The target is acylphosphatase from Magnetococcales.

Target sequence: MTQDLLLHKRLVVVGRVQGVYYRVSTQQEAEKLGVRGWVKNRPDGAVEIEVHGSPSSVAALVAWCQHGPPGARVESVTSDDCPAVEYPDFQIIRP

Starting minibinder sequence: MSLEERIENLKRQTKENTEFAEEHLKFRKLGLISKPQEENFKDDLRELIELIEEVRELVDFKLTKKQEKILKKAKKEY

Structure prediction before any mutation:
Amino acid sequence: MTQDLLLHKRLVVVGRVQGVYYRVSTQQEAEKLGVRGWVKNRPDGAVEIEVHGSPSSVAALVAWCQHGPPGARVESVTSDDCPAVEYPDFQIIRP
Amino acid sequence: MSLEERIENLKRQTKENTEFAEEHLKFRKLGLISKPQEENFKDDLRELIELIEEVRELVDFKLTKKQEKILKKAKKEY
Repeated sequence: MTQDLLLHKRLVVVGRVQGVYYRVSTQQEAEKLGVRGWVKNRPDGAVEIEVHGSPSSVAALVAWCQHGPPGARVESVTSDDCPAVEYPDFQIIRP
Repeated sequence: MSLEERIENLKRQTKENTEFAEEHLKFRKLGLISKPQEENFKDDLRELIELIEEVRELVDFKLTKKQEKILKKAKKEY
């Protein structure tokens, strides 16, 4: 039971975060950390992310999101619980 | 989100994305862009153009001459 404890979070990243390789960089970081879910661009300019993994892996990914790739300028990251969903990997969602 | 807010957001997104696109195209010519970065750029470019086309169905959304040049060049490359 506790050995399978996972966190399930929905993140919204606001700032200069689209057009700066944010989605691909998030995927690469998630793969390193063993975090599953997805990342997508929103029409309002934000990046939306769903993350599922161990508490330590999710915390590490959320911390990474505060800075992102070198070209990004992150203004805020909000995090909320989301429903548990099992994904086989971490994907970039395209419109 | 109101139409005015959507236009203002799109102005900012266009400025930021075309500035980065200019750097991307320069580094691509030098062979310094990875395949995953290239795919991400193509996706970002397509999505920006689609947003511009959507707004242009409603208003005369103007681009600067520099922005038009950069977007045309990027679209030609991809």

All structures here are computed models, so read every effect on binding as a prediction rather than a measurement.

## Step 1: I33M and D43Q

Together, I33M and D43Q are expected to reduce affinity sharply. In the starting binder, loop residue Ile33 grazes the target's Tyr21, while Asp43 on helix 2 forms a salt bridge with the target's Arg94. The variant cannot be placed reliably on the target. Losing the negative charge is a plausible cause, though either substitution could be responsible.

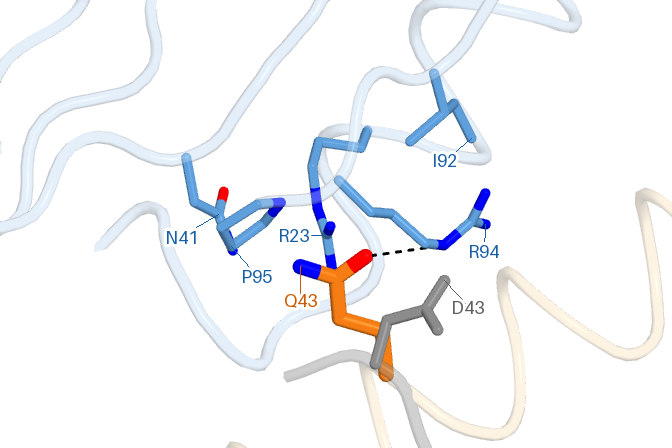
D43Q near the target's Arg23 and Arg94, with the old side chain gray, the new one orange and target residues blue. Only one of the repeated predictions is pictured each time, with dashes for its possible hydrogen bonds; a bond that most other predictions lack is treated as absent in the text.

## Step 2: N9M

N9M gives a much poorer predicted binder, with no dependable bound arrangement. Asn9 on helix 1 only brushes the target's Asp44. Methionine may suit that acidic neighbor less than a small amide does, but so light a contact hardly explains the size of the loss.

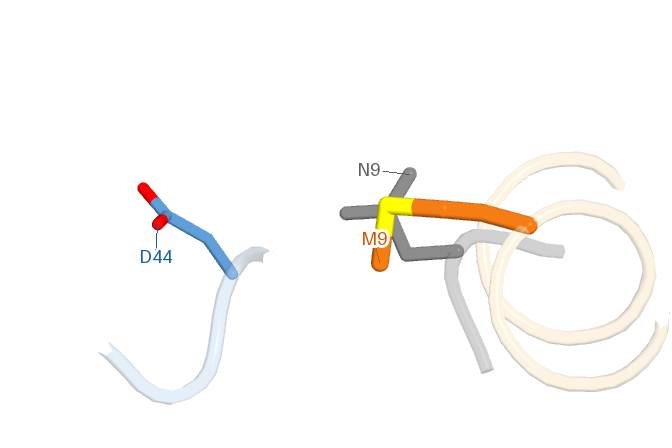
N9M beside the target's Asp44.

## Step 3: Q13M, E39I and N40E

With Q13M, E39I and N40E, predicted binding is stronger, and this variant becomes the parent. On helix 1, Met13 lies against the target's Gly45, as glutamine did. On helix 2, Ile39 comes just within reach of the target's Arg94.

The clearest change is at binder position 40. Asparagine packed against the target's Tyr21 and Val24 and hydrogen-bonded to the Val24 backbone. Glutamate keeps the packing, bonds to the Arg23 backbone, and forms salt bridges with Arg23 and Arg94. An acid suits this basic patch, although this step cannot apportion the credit.

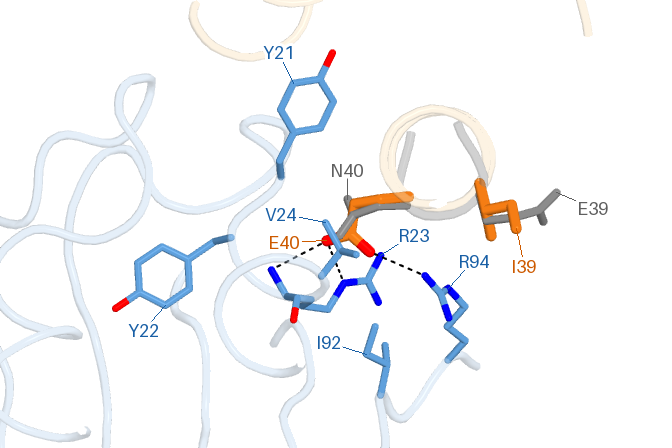
N40E and E39I near the target's Tyr21, Arg23, Val24 and Arg94.

## Step 4: N9K, A21Y and A74S

The combination of N9K, A21Y and A74S is predicted to be very harmful. Lys9 does not pair with the target's Asp44, despite the opposite charge, and binder positions 21 and 74 remain off the interface. The binder's Glu47 also stops packing against the target's Pro95. These small contact changes leave the large drop unexplained.

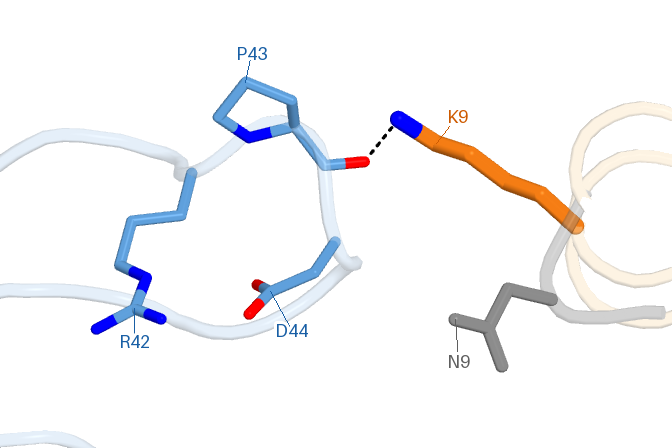
N9K near the target's Arg42, Pro43 and Asp44.

## Step 5: R12E, P36M and L51F

After R12E, P36M and L51F, the design is far less likely to bind, by the model. In the parent, Arg12 skims the target's Gly15 and Asp44, Pro36 skims Val24 and Gln28, and Leu51 rests on Pro43. No convincing complex emerges. Charge repulsion at position 12 or added bulk at the other sites could be responsible.

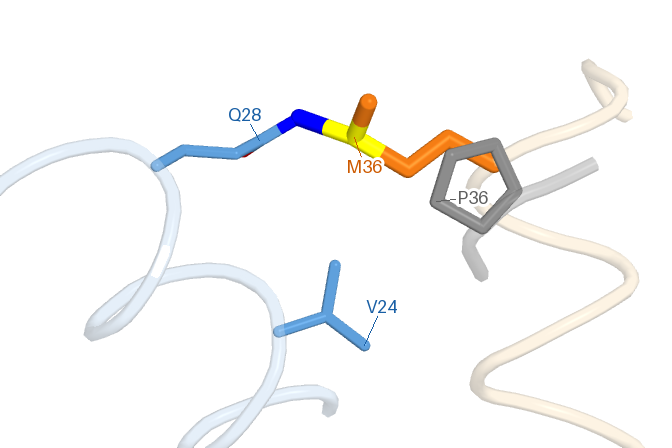
P36M beside the target's Val24 and Gln28.

## Step 6: M13R and E40P

Predicted binding is much weaker with M13R and E40P, and the binder's placement becomes uncertain. Proline removes the acid that paired with the target's arginines and may distort helix 2. Arginine also puts a charge where Met13 lay against the target's Gly45, so the blame may be shared.

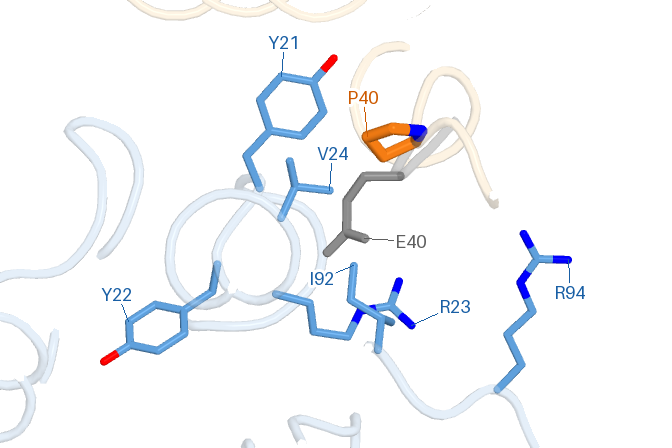
E40P near the target's Tyr21, Arg23, Val24 and Arg94.

## Step 7: F20M, Q37K and E40K

F20M, Q37K and E40K make a far poorer predicted binder, which finds no reliable position. The parent's Phe20 covers the target's Gly19, Val20 and Tyr21, and its Gln37 also leans on Tyr21. The substitutions remove that aromatic ring and bring positive charge toward the target's Arg23 and Arg94, where repulsion is likely.

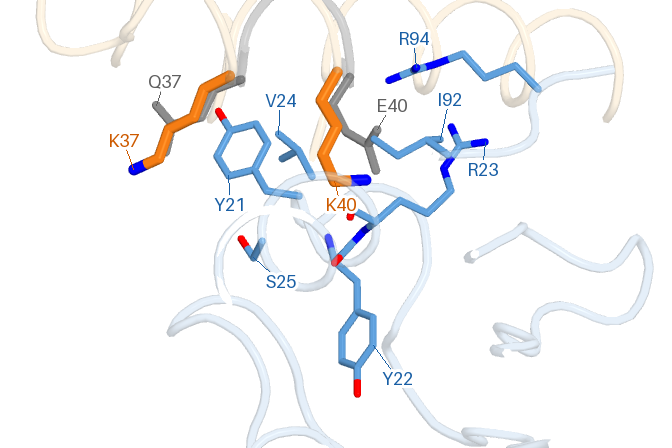
E40K and Q37K, laid onto the parent's pose, near the target's Tyr21, Arg23 and Arg94.

## Step 8: E53K

E53K is predicted to be harmless, with no clear benefit, so the parent stays. Neither side chain at this helix 2 site makes steady target contact, which probably explains why reversing the charge matters little. Hydrogen bonds appear elsewhere, including one from the binder's Glu40 to the target's Tyr22 backbone, without shifting the outcome.

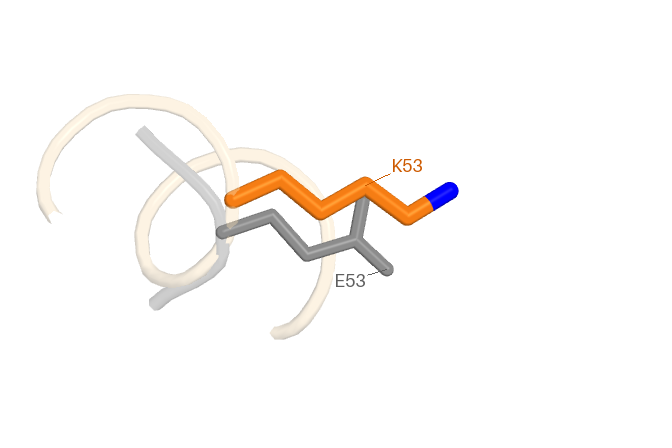
E53K, with no target residue close enough to be drawn.

## Step 9: N17L

N17L is expected to enhance affinity and is carried forward. Asn17 on helix 1 lightly touched the target's Gln18 and Gly19, and leucine grazes only Gly19. The gains lie elsewhere: the binder's Glu16 makes a backbone hydrogen bond with the target's Arg16, Glu19 forms a salt bridge with that arginine, and Pro36 settles on the target's Val24. The binder's Asp44 loses its packing on Gly19. Leucine favors helices more than asparagine does, so it may work indirectly by steadying helix 1.

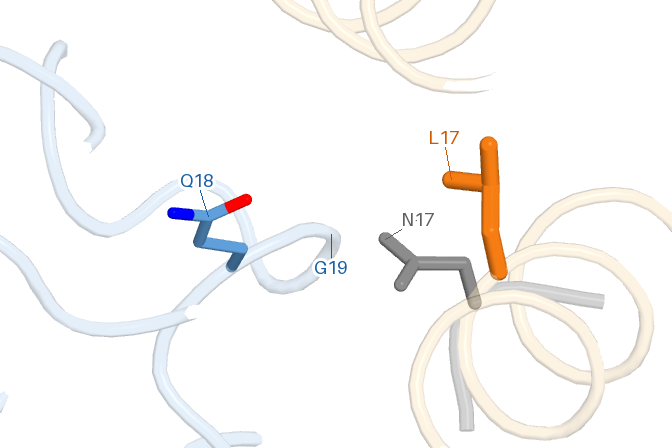
N17L beside the target's Gln18 and Gly19.

## Step 10: D43E and R46K

D43E and R46K both preserve charge, and the pair is predicted to be harmful. The longer Glu43 reaches the target's Arg23 as well as Arg94, while Lys46 loses arginine's faint contact with the target's Pro95. On helix 1, Glu19 gives up its salt bridge to the target's Arg16. A pairing gained in one place may cost one in another.

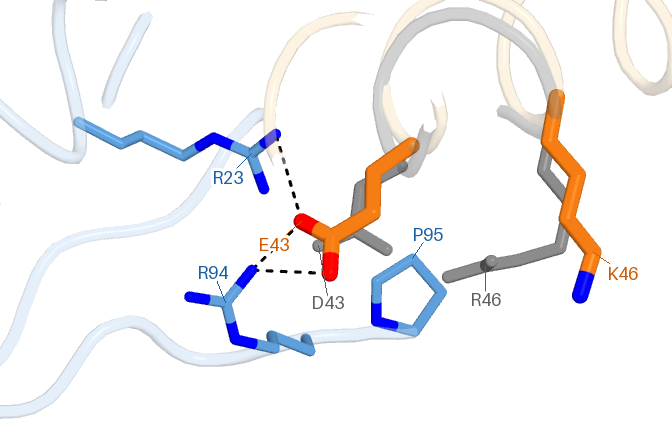
D43E and R46K near the target's Arg23, Arg94 and Pro95.

## Step 11: L51R

Predicted binding is weaker with L51R. Like leucine, arginine packs from helix 2 against the target's Pro43, and it adds a hydrogen bond to that residue's backbone. The contacts do not explain the loss, though partly burying a flexible, charged side chain may cost more than the bond returns.

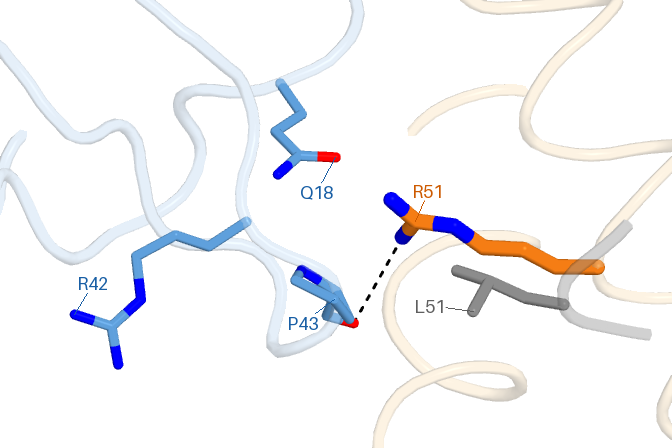
L51R near the target's Gln18, Arg42 and Pro43.

## Step 12: I33E

I33E leaves the design less likely to bind, by the model. Glutamate turns a glancing contact with the target's Tyr21 into a hydrogen bond, and helix 1 gains some contacts. However, the binder's Phe20 comes away from Tyr21, and Pro36 from the target's Val24. The lost hydrophobic packing may outweigh the new interactions.

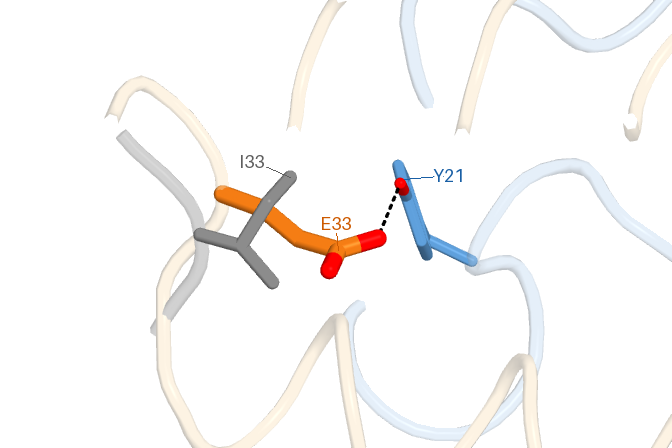
I33E beside the target's Tyr21.

## Step 13: D43K and E47Q

D43K with E47Q is expected to reduce affinity greatly, and no trustworthy complex forms. In the parent, Asp43 pairs with the target's Arg94, while Glu47 pairs with Arg23, hydrogen-bonds to Asn41 and rests on Pro95. Reversing one acid and neutralizing the other probably spoils the charge match along helix 2.

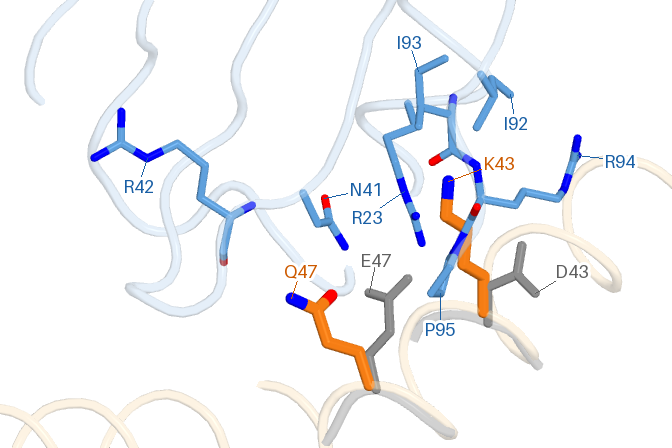
E47Q and D43K, laid onto the parent's pose, near the target's Arg23, Asn41, Arg94 and Pro95.

## Step 14: F27R and E53K

F27R and E53K yield a better predicted binder, which becomes the parent. Arg27 on helix 1 just reaches the target's Tyr21, where phenylalanine had no steady contact, and Lys53 stays clear of the target. Since E53K alone was neutral on an earlier parent, Arg27 is the likelier contributor.

The binder's Asn9 now hydrogen-bonds to the backbone of the target's Asp44, and Met13 packs against that residue. Meanwhile, the binder's own Asp44 loses its hydrogen bonds to the target's Gly19 and Asn41, Glu16 loses its backbone bond, and Arg46 approaches the target's like-charged Arg94. This mixed exchange does not clearly explain the gain.

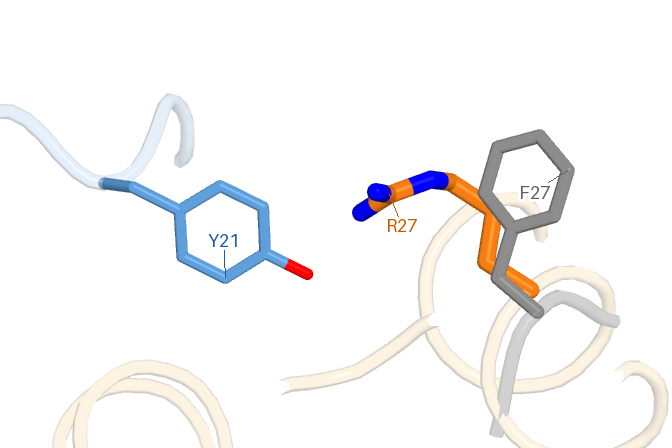
F27R beside the target's Tyr21.

## Step 15: F20Y and R27K

Predicted binding is far weaker after F20Y and R27K. Tyr20 still meets the target's Gly19 and Tyr21 but no longer Val20, and Lys27 does not reach Tyr21. The added hydroxyl may fit poorly against this loop, though its effect cannot be separated from the lysine's.

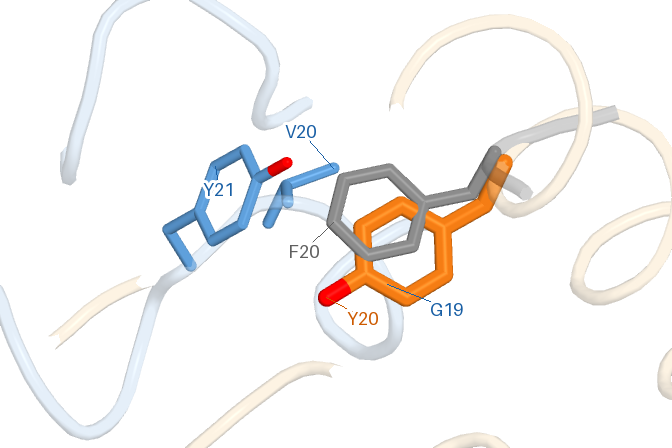
F20Y against the target's Gly19, Val20 and Tyr21.

## Step 16: E40D and R46Y

E40D and R46Y are predicted to be strongly harmful, even though Tyr46 removes the positive charge near the target's Arg94. Asp40 keeps the salt bridge to the target's Arg23 and the packing on Val24. It loses glutamate's packing on Tyr21 and Arg23 and its hydrogen bonds to the backbone of Tyr22, Arg23 and Val24. Length seems to matter alongside charge, although Tyr46 may contribute to the drop.

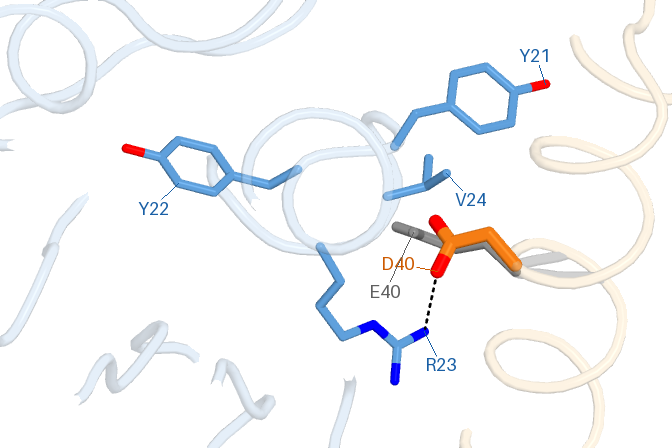
E40D near the target's Tyr21, Tyr22, Arg23 and Val24.

## Step 17: H24I, P36T and Q37I

With H24I, P36T and Q37I, the design is much less likely to bind, by the model, and its position is unresolved. The parent's His24 hydrogen-bonds to the target's Tyr21 and packs against it alongside Gln37, while Pro36 sits on Val24. Isoleucine cannot supply that bond, and the three branched replacements may fit this surface badly.

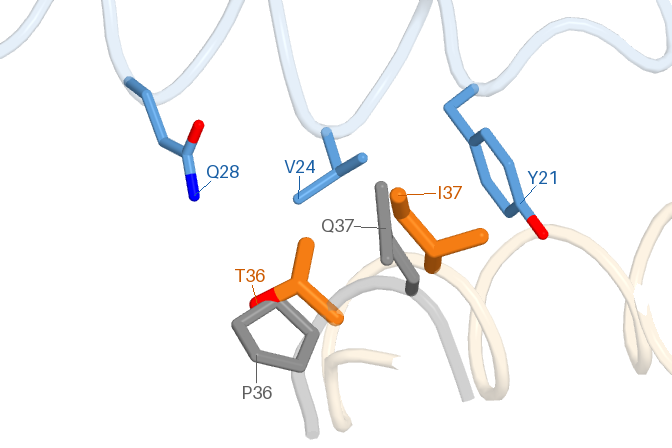
P36T and Q37I, laid onto the parent's pose, near the target's Tyr21, Val24 and Gln28.

## Step 18: E40N

E40N, which restores the starting residue, is expected to reduce affinity. Asparagine retains the packing on the target's Tyr21 and Val24 and the bond to the Val24 backbone. It loses the Arg23 salt bridge and the bonds to the Tyr22 and Arg23 backbone. As a lone substitution, it isolates the value of Glu40, whose carboxylate probably suits both the arginine and the exposed backbone amides at the start of this target helix.

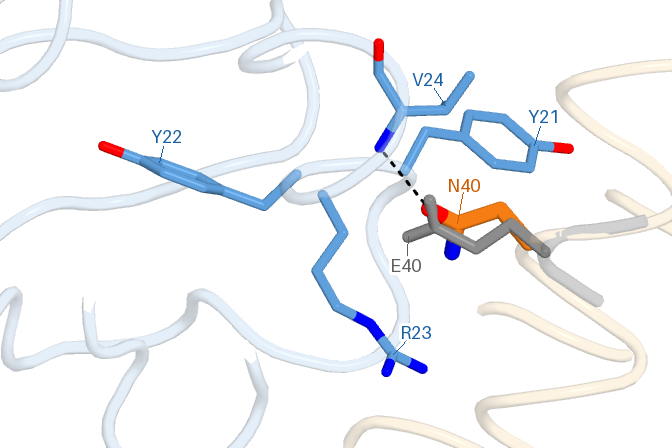
E40N near the target's Tyr21, Tyr22, Arg23 and Val24.

## What the predictions favor

The best design comes from step 14 and carries Q13M, N17L, F27R, E39I, N40E and E53K. It has a confidently modeled interface and is a far better predicted binder than the starting design.

Final sequence: MSLEERIENLKRMTKELTEFAEEHLKRRKLGLISKPQEIEFKDDLRELIELIKEVRELVDFKLTKKQEKILKKAKKEY

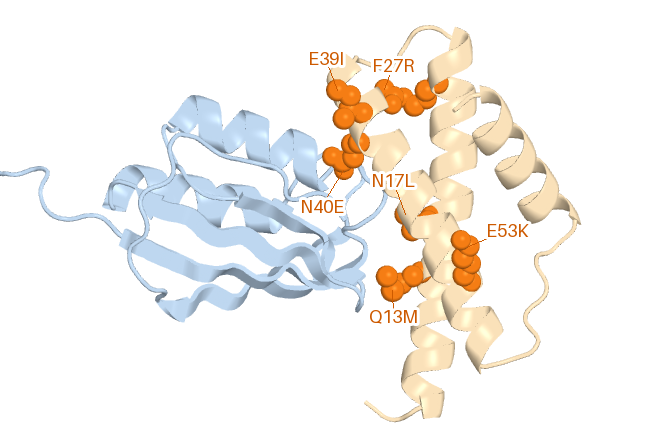
The final complex, with the target pale blue, the binder pale orange and side chains that differ from the start as orange spheres.

The predictions favor an acidic face on binder helix 2, set against the target's Arg23 and Arg94. Glu40 is the best-supported choice, combining charge with enough reach to bond to the target's backbone. The binder's Asp43, Asp44 and Glu47 complete the face.

Around the target's Gly19 to Val24, the models favor close packing from the binder's Phe20, Pro36 and Gln37, with His24 hydrogen-bonding to Tyr21. Along helix 1, Glu16 and Glu19 meet the target's Arg16, while Asn9 and Met13 meet its Asp44 and Gly45. Leucine at binder position 17, and probably arginine at 27, help despite little direct contact.

The predictions argue against neutralizing or reversing the helix 2 acids, shortening Glu40, or replacing Asn9 with methionine or lysine, though much of this evidence comes from combined substitutions. They also disfavor charged replacements for the binder's Ile33 and Leu51, where a new hydrogen bond still comes with weaker predicted binding.